Designing a nanobody against SecB

The target is the protein export chaperone SecB from Alteromonadales, or possibly one domain of it.

Target sequence: MDRWNNLKSHFEQDDSLRDIIVTSESRDSWELFFAALQSAEYSHAFTHGGNIATLPDSIDSIWKLQNDAPTLLSVQVGELLVNCHFFKSYEIEFDIDPKDINSKTDFVVLFNFLSWLNKSIKSSVVLTHENSREEVILSIE

Starting nanobody, numbered sequentially along the chain: QLQLVESGGGLVQAGGSMRLSCAASRNIGIFPVGWHRQAPGKQRELVAKINVVLPQYADSVKGRFTISRDNTKNTVYLQMNSLKVEDTAVYYCAAKPPGTTYDYWGQGTQVTVSS

The predicted pose of the binder on its target:
Amino acid sequence: MDRWNNLKSHFEQDDSLRDIIVTSESRDSWELFFAALQSAEYSHAFTHGGNIATLPDSIDSIWKLQNDAPTLLSVQVGELLVNCHFFKSYEIEFDIDPKDINSKTDFVVLFNFLSWLNKSIKSSVVLTHENSREEVILSIE
Amino acid sequence: QLQLVESGGGLVQAGGSMRLSCAASRNIGIFPVGWHRQAPGKQRELVAKINVVLPQYADSVKGRFTISRDNTKNTVYLQMNSLKVEDTAVYYCAAKPPGTTYDYWGQGTQVTVSS
């Protein structure tokens, strides 16, 4: 029984997002993520106050920018748009729209991205329903 | 909020070209933007979409249509070449703010392709 058939109901449209949470006990998780993203073939764009800007190479620089306007990193993962937020030092949080996951092929693309995060950041990755840490869809340890 | 205004539609002969514009009331730099069309008696269909930089196209328009974005003008374009009568429709743009599940829609612009 494949993983998509077991999980596909979690991606039915319900006017909510799905959260990807990378939790690390190490303070170097952001540095690992930025380094991995720089070498990956995922297209991405960083915005500050809604304007495209150069992605800083440190989380501290991003938080400084955040003091006067919102920041966001959008990563294109196949046809999936993955939005990265800069909320915490020990946690990297993304969201996705379940509308973008319509097939086993879409799910495999998502799963490969989660696996890439897990290996690149050396930390567990959890996919959850929006703002619902207890409603786990998938975990990669 | 966000307002979207399509322009550039009109009458064109088959085989001709036309460029549609979707002007946004504010910066939409990385918003997913899609062009949709609805012919009389048919369902609205996605024609072209751009997320960050990589465009995607419906099979019926691949190689003929090009979506592009000019962030300095808050505008997304649909360049339509080698137009066919079956491309006749009202064309709508839609933009989805990142971190949401809903689109803002324009009012549409008519494209009519005559044989």

All structures here are computed, so every effect on binding is a prediction rather than a measurement.

1. Problem: What happens when the binder takes N to T at position 51 in CDR2 and G to R at position 99 in CDR3? Solution: The candidate ranks about level with the start, which is kept. Binder residue 51 trades a hydrogen bond to the backbone of target E79 for one to target Q76. The long arginine reaches target H85, where glycine only grazed the surface, but brings no evident net gain.

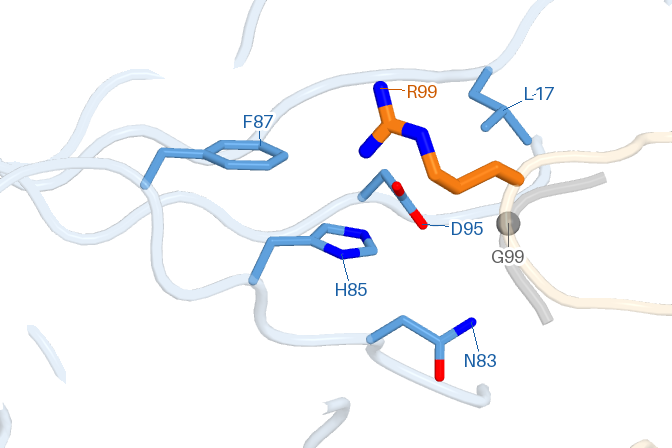
G to R at position 99 near target L17, N83 and H85, with the old side chain gray, the new one orange and target residues blue. The close-ups each come from a single predicted structure, whose polar contacts are dashed; the text follows the consensus of the predictions, so the two can differ.

2. Problem: How does CDR3 respond to P to L at position 98 with T to Q at position 100? Solution: Predicted binding is essentially unchanged, and the start stays. Leucine rests against target L72 as proline did, so either nonpolar side chain seems to serve. Binder residue 100 only brushes target L17 and D97 in either form.

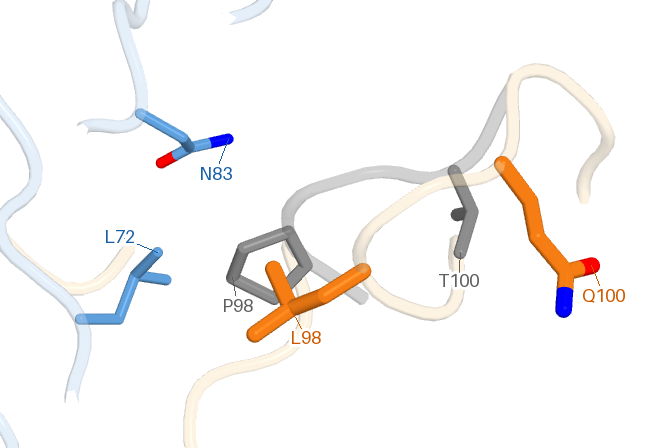
P to L at position 98 and T to Q at position 100, with target L72 and N83.

3. Problem: What follows from N to H at position 27 in CDR1 and T to K at position 101 in CDR3? Solution: This pair ranks far worse than the start and cannot be placed reliably on the target. Binder N27 had hydrogen-bonded to target G50 and N51, while T101 lay against target D15, S16 and L17. Larger side chains may not fit, though neither mutation is tested alone.

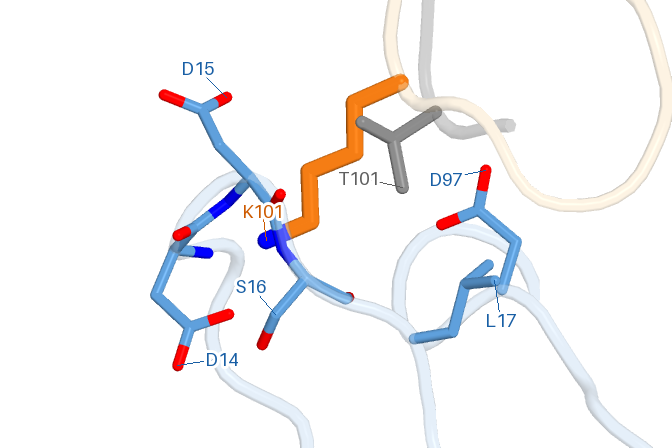
T to K at position 101, laid onto the earlier design's pose beside target D15, S16 and L17.

4. Problem: What about G to D at position 29 in CDR1, together with N to G at position 51? Solution: The mutations are predicted to impair binding greatly, and no trustworthy complex emerges. Binder G29 had no stable contact, while binder N51 bonded to the backbone of target E79. Removing one glycine and adding another could disturb either loop's shape.

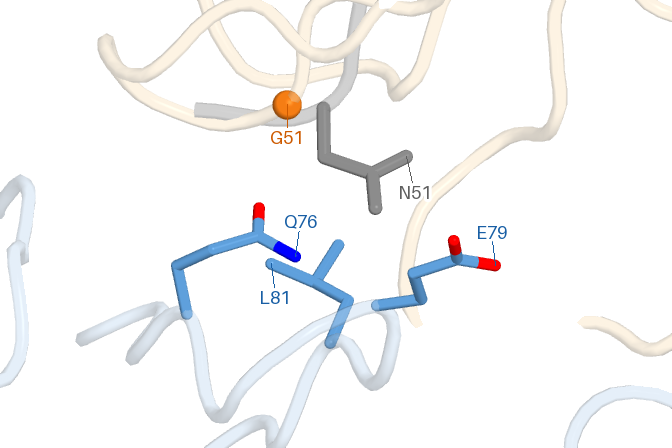
N to G at position 51, with target Q76, E79 and L81.

5. Problem: How do N to K at position 51 and K to N at position 96 in CDR3 fare? Solution: They rank far worse than the start, leaving the binding arrangement uncertain. Binder K96 had formed a salt bridge with target D97, which neutral asparagine cannot do. That loss may matter, as may a long lysine replacing the hydrogen-bond partner of target E79.

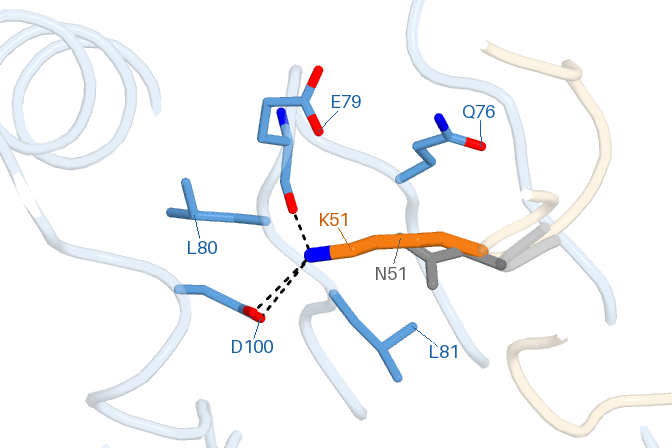
N to K at position 51, with target Q76, E79 and D100.

6. Problem: What does I to N at position 30 in CDR1 do? Solution: It is predicted to improve binding and is carried forward. Isoleucine lay against target T47 and I52; asparagine touches T47 and G50 and adds a hydrogen bond to T47, suggesting that this threonine favors a polar partner. Elsewhere, binder N51 gains contacts with target Q76 and L81, although losses include binder K49's salt bridge to target D100.

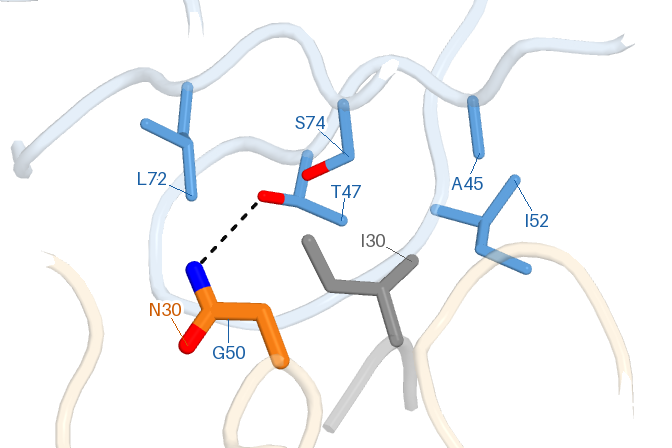
I to N at position 30, with target T47, G50 and I52.

7. Problem: What is the effect of V to L at position 53 in CDR2? Solution: The ranking hardly moves from the best design so far, so valine stays. Valine sits against target S43, H44, S74 and Q76, whereas the longer leucine meets target A45. Gains and losses appear to balance.

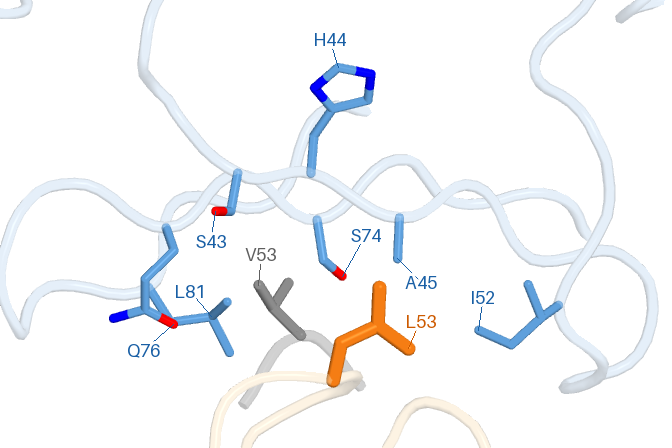
V to L at position 53, with target S43, H44, A45 and Q76.

8. Problem: How does T to S at position 101 compare? Solution: The candidate ranks better and becomes the best design so far. Serine keeps threonine's contacts with target D15, S16, L17 and K99 and adds a hydrogen bond to the S16 backbone. Dropping the methyl group may let the hydroxyl settle closer to this loop. Binder K49 also regains its salt bridge to target D100.

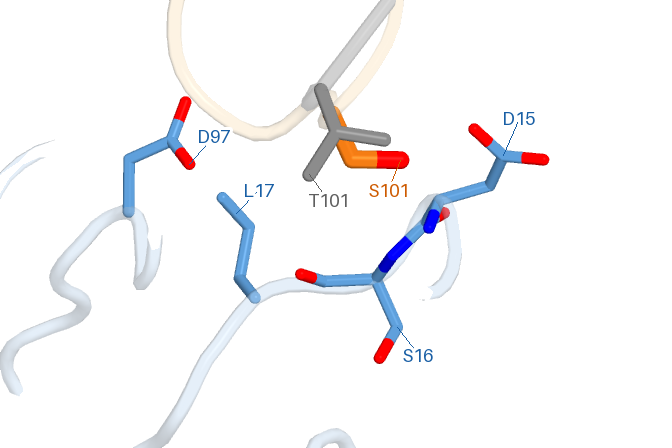
T to S at position 101, with target D15, S16 and L17.

9. Problem: What comes of N to T at position 51 with Y to L at position 102 in CDR3? Solution: Together they are predicted to improve binding, and both are kept. Leucine touches target D15, where tyrosine had no lasting contact, and threonine preserves asparagine's contacts with target Q76 and L81. Binder S101 exchanges its hydrogen bonds to the target D15 and S16 backbone for one to target D97. Neither mutation can be credited alone.

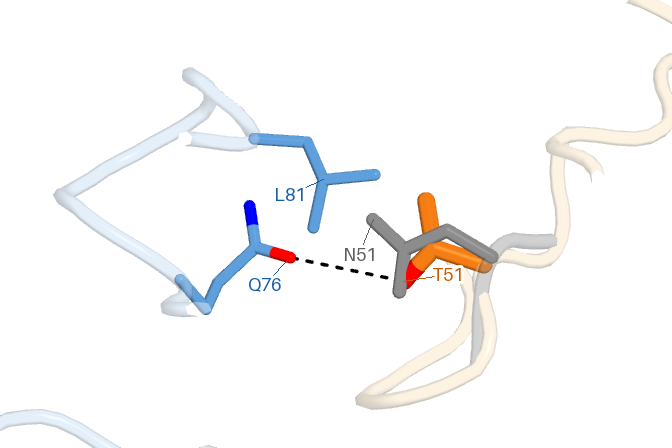
N to T at position 51, with target Q76 and L81.

10. Problem: What happens with P to G at position 98? Solution: The candidate ranks far worse than the best design so far, with no dependable placement on the target. Proline had rested on target L72. Since leucine was tolerated in candidate 2, the likely cause is the missing nonpolar side chain or glycine's extra flexibility.

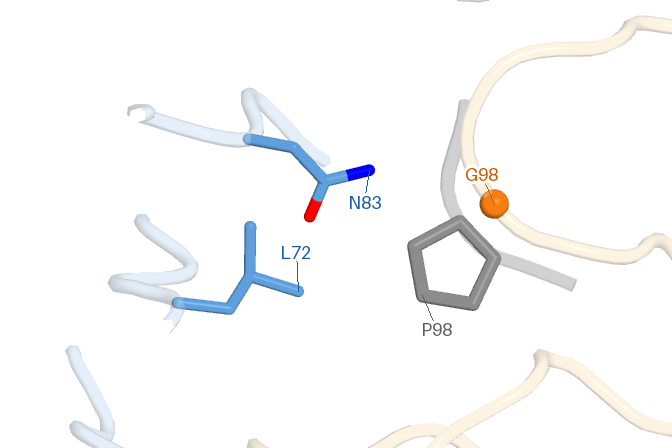
P to G at position 98, with target L72 and N83.

11. Problem: How does the binder respond to S to H at position 101? Solution: The mutation is predicted to impair binding, so serine stays. Histidine touches target D15 and S16 and bonds to the D15 backbone, but gives up serine's contact with L17 and its hydrogen bonds to target D97 and K99. The ring is probably too bulky here.

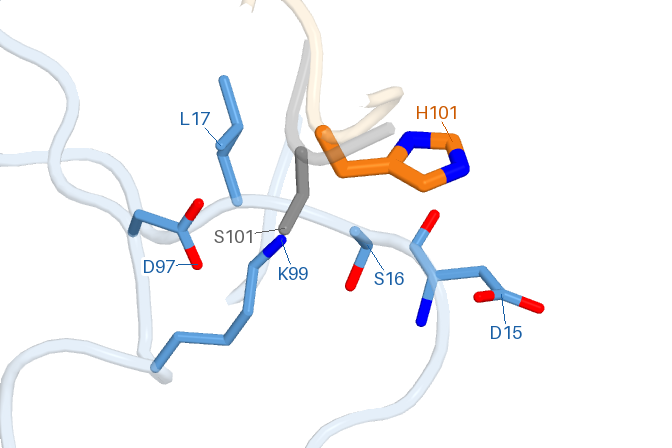
S to H at position 101, with target D15, S16, D97 and K99.

12. Problem: What do N to I at position 27 and S to V at position 101 produce? Solution: The pair ranks far worse and is dropped. Isoleucine loses asparagine's hold on target G50 and N51. Valine still lies against target D15, S16 and L17, but the hydrogen bonds to D97 and K99 disappear. Losing polar groups at either site could explain the decline.

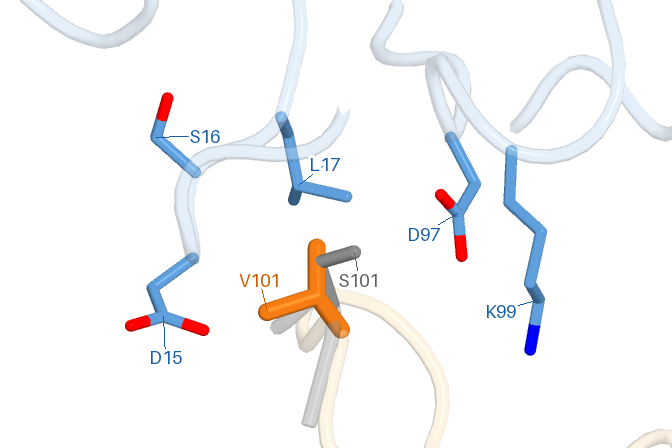
S to V at position 101, with target D15, L17, D97 and K99.

13. Problem: What about K to Y at position 49 in CDR2? Solution: This single mutation is predicted to impair binding severely. Lysine's salt bridge to target D100 vanishes, and tyrosine finds no stable partner. Binder N27 also lets go of target G50 and N51, and S101 loses a hydrogen bond to target K99, so the charge pair may help position the whole binder.

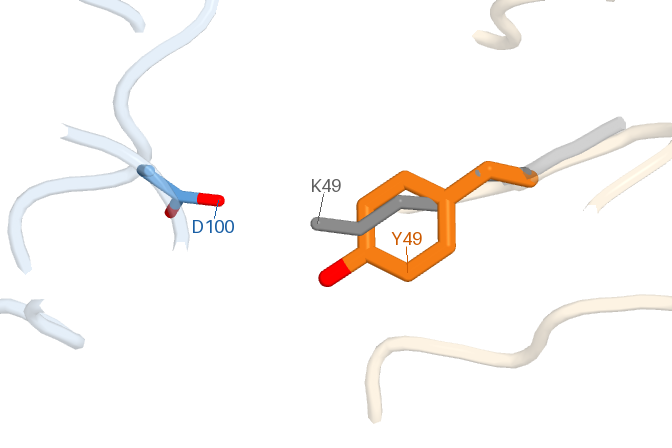
K to Y at position 49, with target D100.

14. Problem: What does S to T at position 101 do in the current design? Solution: It ranks worse, in agreement with candidate 8. Threonine keeps touching target D15, S16 and L17 and bonds to the D15 backbone, but lacks serine's hydrogen bonds to target D97 and K99. Its methyl group may restrict where the hydroxyl can point.

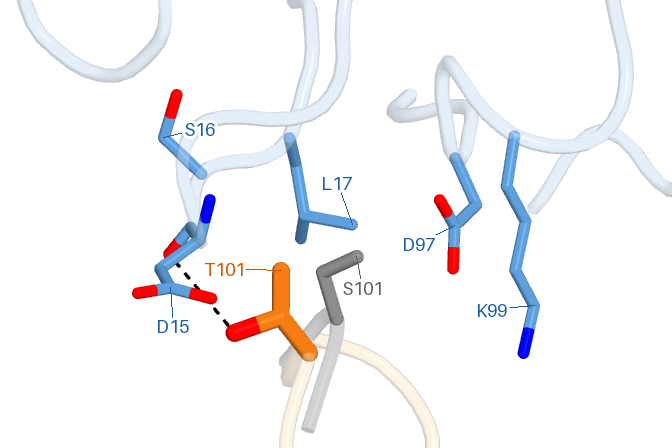
S to T at position 101, with target D15, D97 and K99.

15. Problem: How do N to D at position 30 and T to N at position 51 compare? Solution: They rank worse than the best design so far. Binder residue 30 still meets target T47 and L72, and binder residue 51 still meets target Q76 and L81, with hydrogen bonds intact. The contacts do not explain this result.

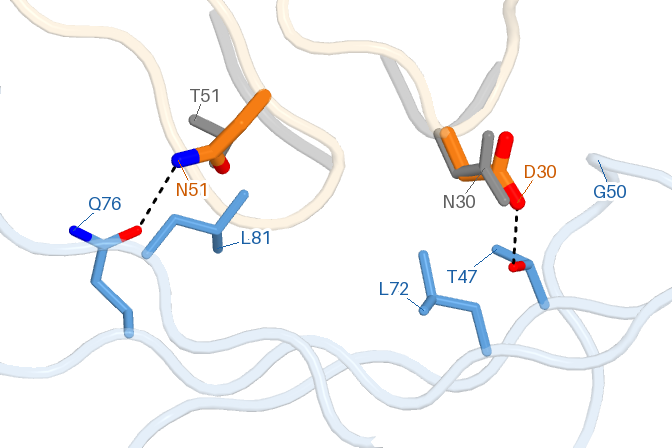
N to D at position 30 and T to N at position 51, with target T47, L72, Q76 and L81.

16. Problem: What follows from N to I at position 30 with S to T at position 101? Solution: The combination is predicted to impair binding greatly and is not kept. Isoleucine cannot hydrogen-bond to target T47, and binder residue 101 loses its side-chain bonds to target D97 and K99. Binder N27 also loses its contacts. The drop exceeds that of candidate 14, suggesting that isoleucine adds its own cost.

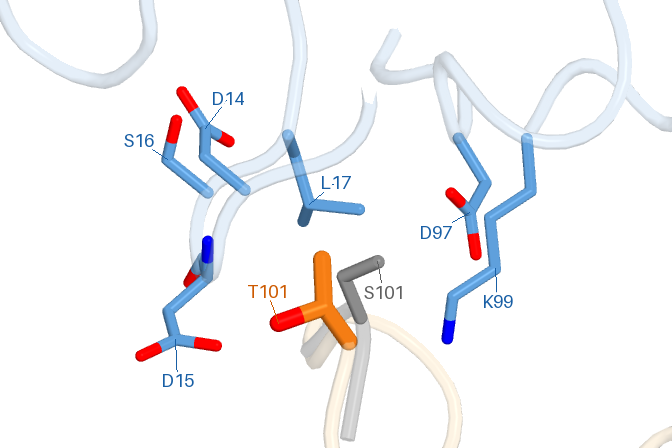
S to T at position 101, with target D15, S16, D97 and K99.

The best design overall is candidate 9, which ranks far better than the start and has a confidently predicted interface. It carries I to N at position 30, N to T at position 51, T to S at position 101 and Y to L at position 102.

Final sequence: QLQLVESGGGLVQAGGSMRLSCAASRNIGNFPVGWHRQAPGKQRELVAKITVVLPQYADSVKGRFTISRDNTKNTVYLQMNSLKVEDTAVYYCAAKPPGTSLDYWGQGTQVTVSS

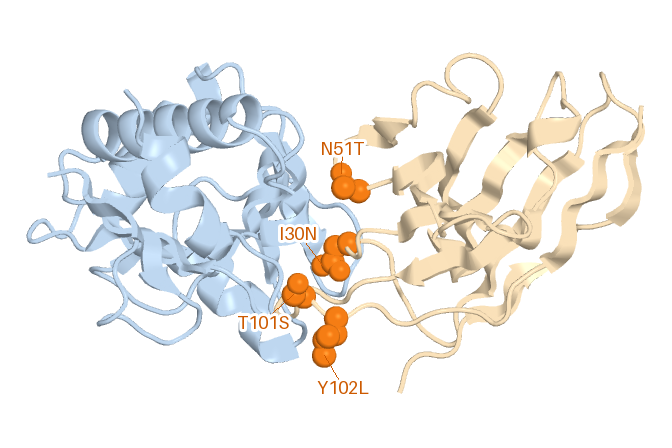
The whole final complex, with the target pale blue, the binder pale orange and side chains that differ from the start as orange spheres.

Against this target, the predictions favor compact, neutral hydrogen-bonding residues: binder N30 beside target T47, and S101 between the target's D15 to L17 loop and its D97 and K99. They also favor a positive K49 opposite target D100 and a nonpolar side chain at binder position 98 against target L72. Binder V52, V53 and L54 supply further packing, with leucine tolerated at 53.

Paired mutations give less direct support for binder N27 beside target N51, K96 opposite target D97, T51 beside target Q76, and L102 against target D15. The predictions argue against bulky or branched residues at binder position 101, isoleucine at 30, tyrosine at 49 and glycine at 98.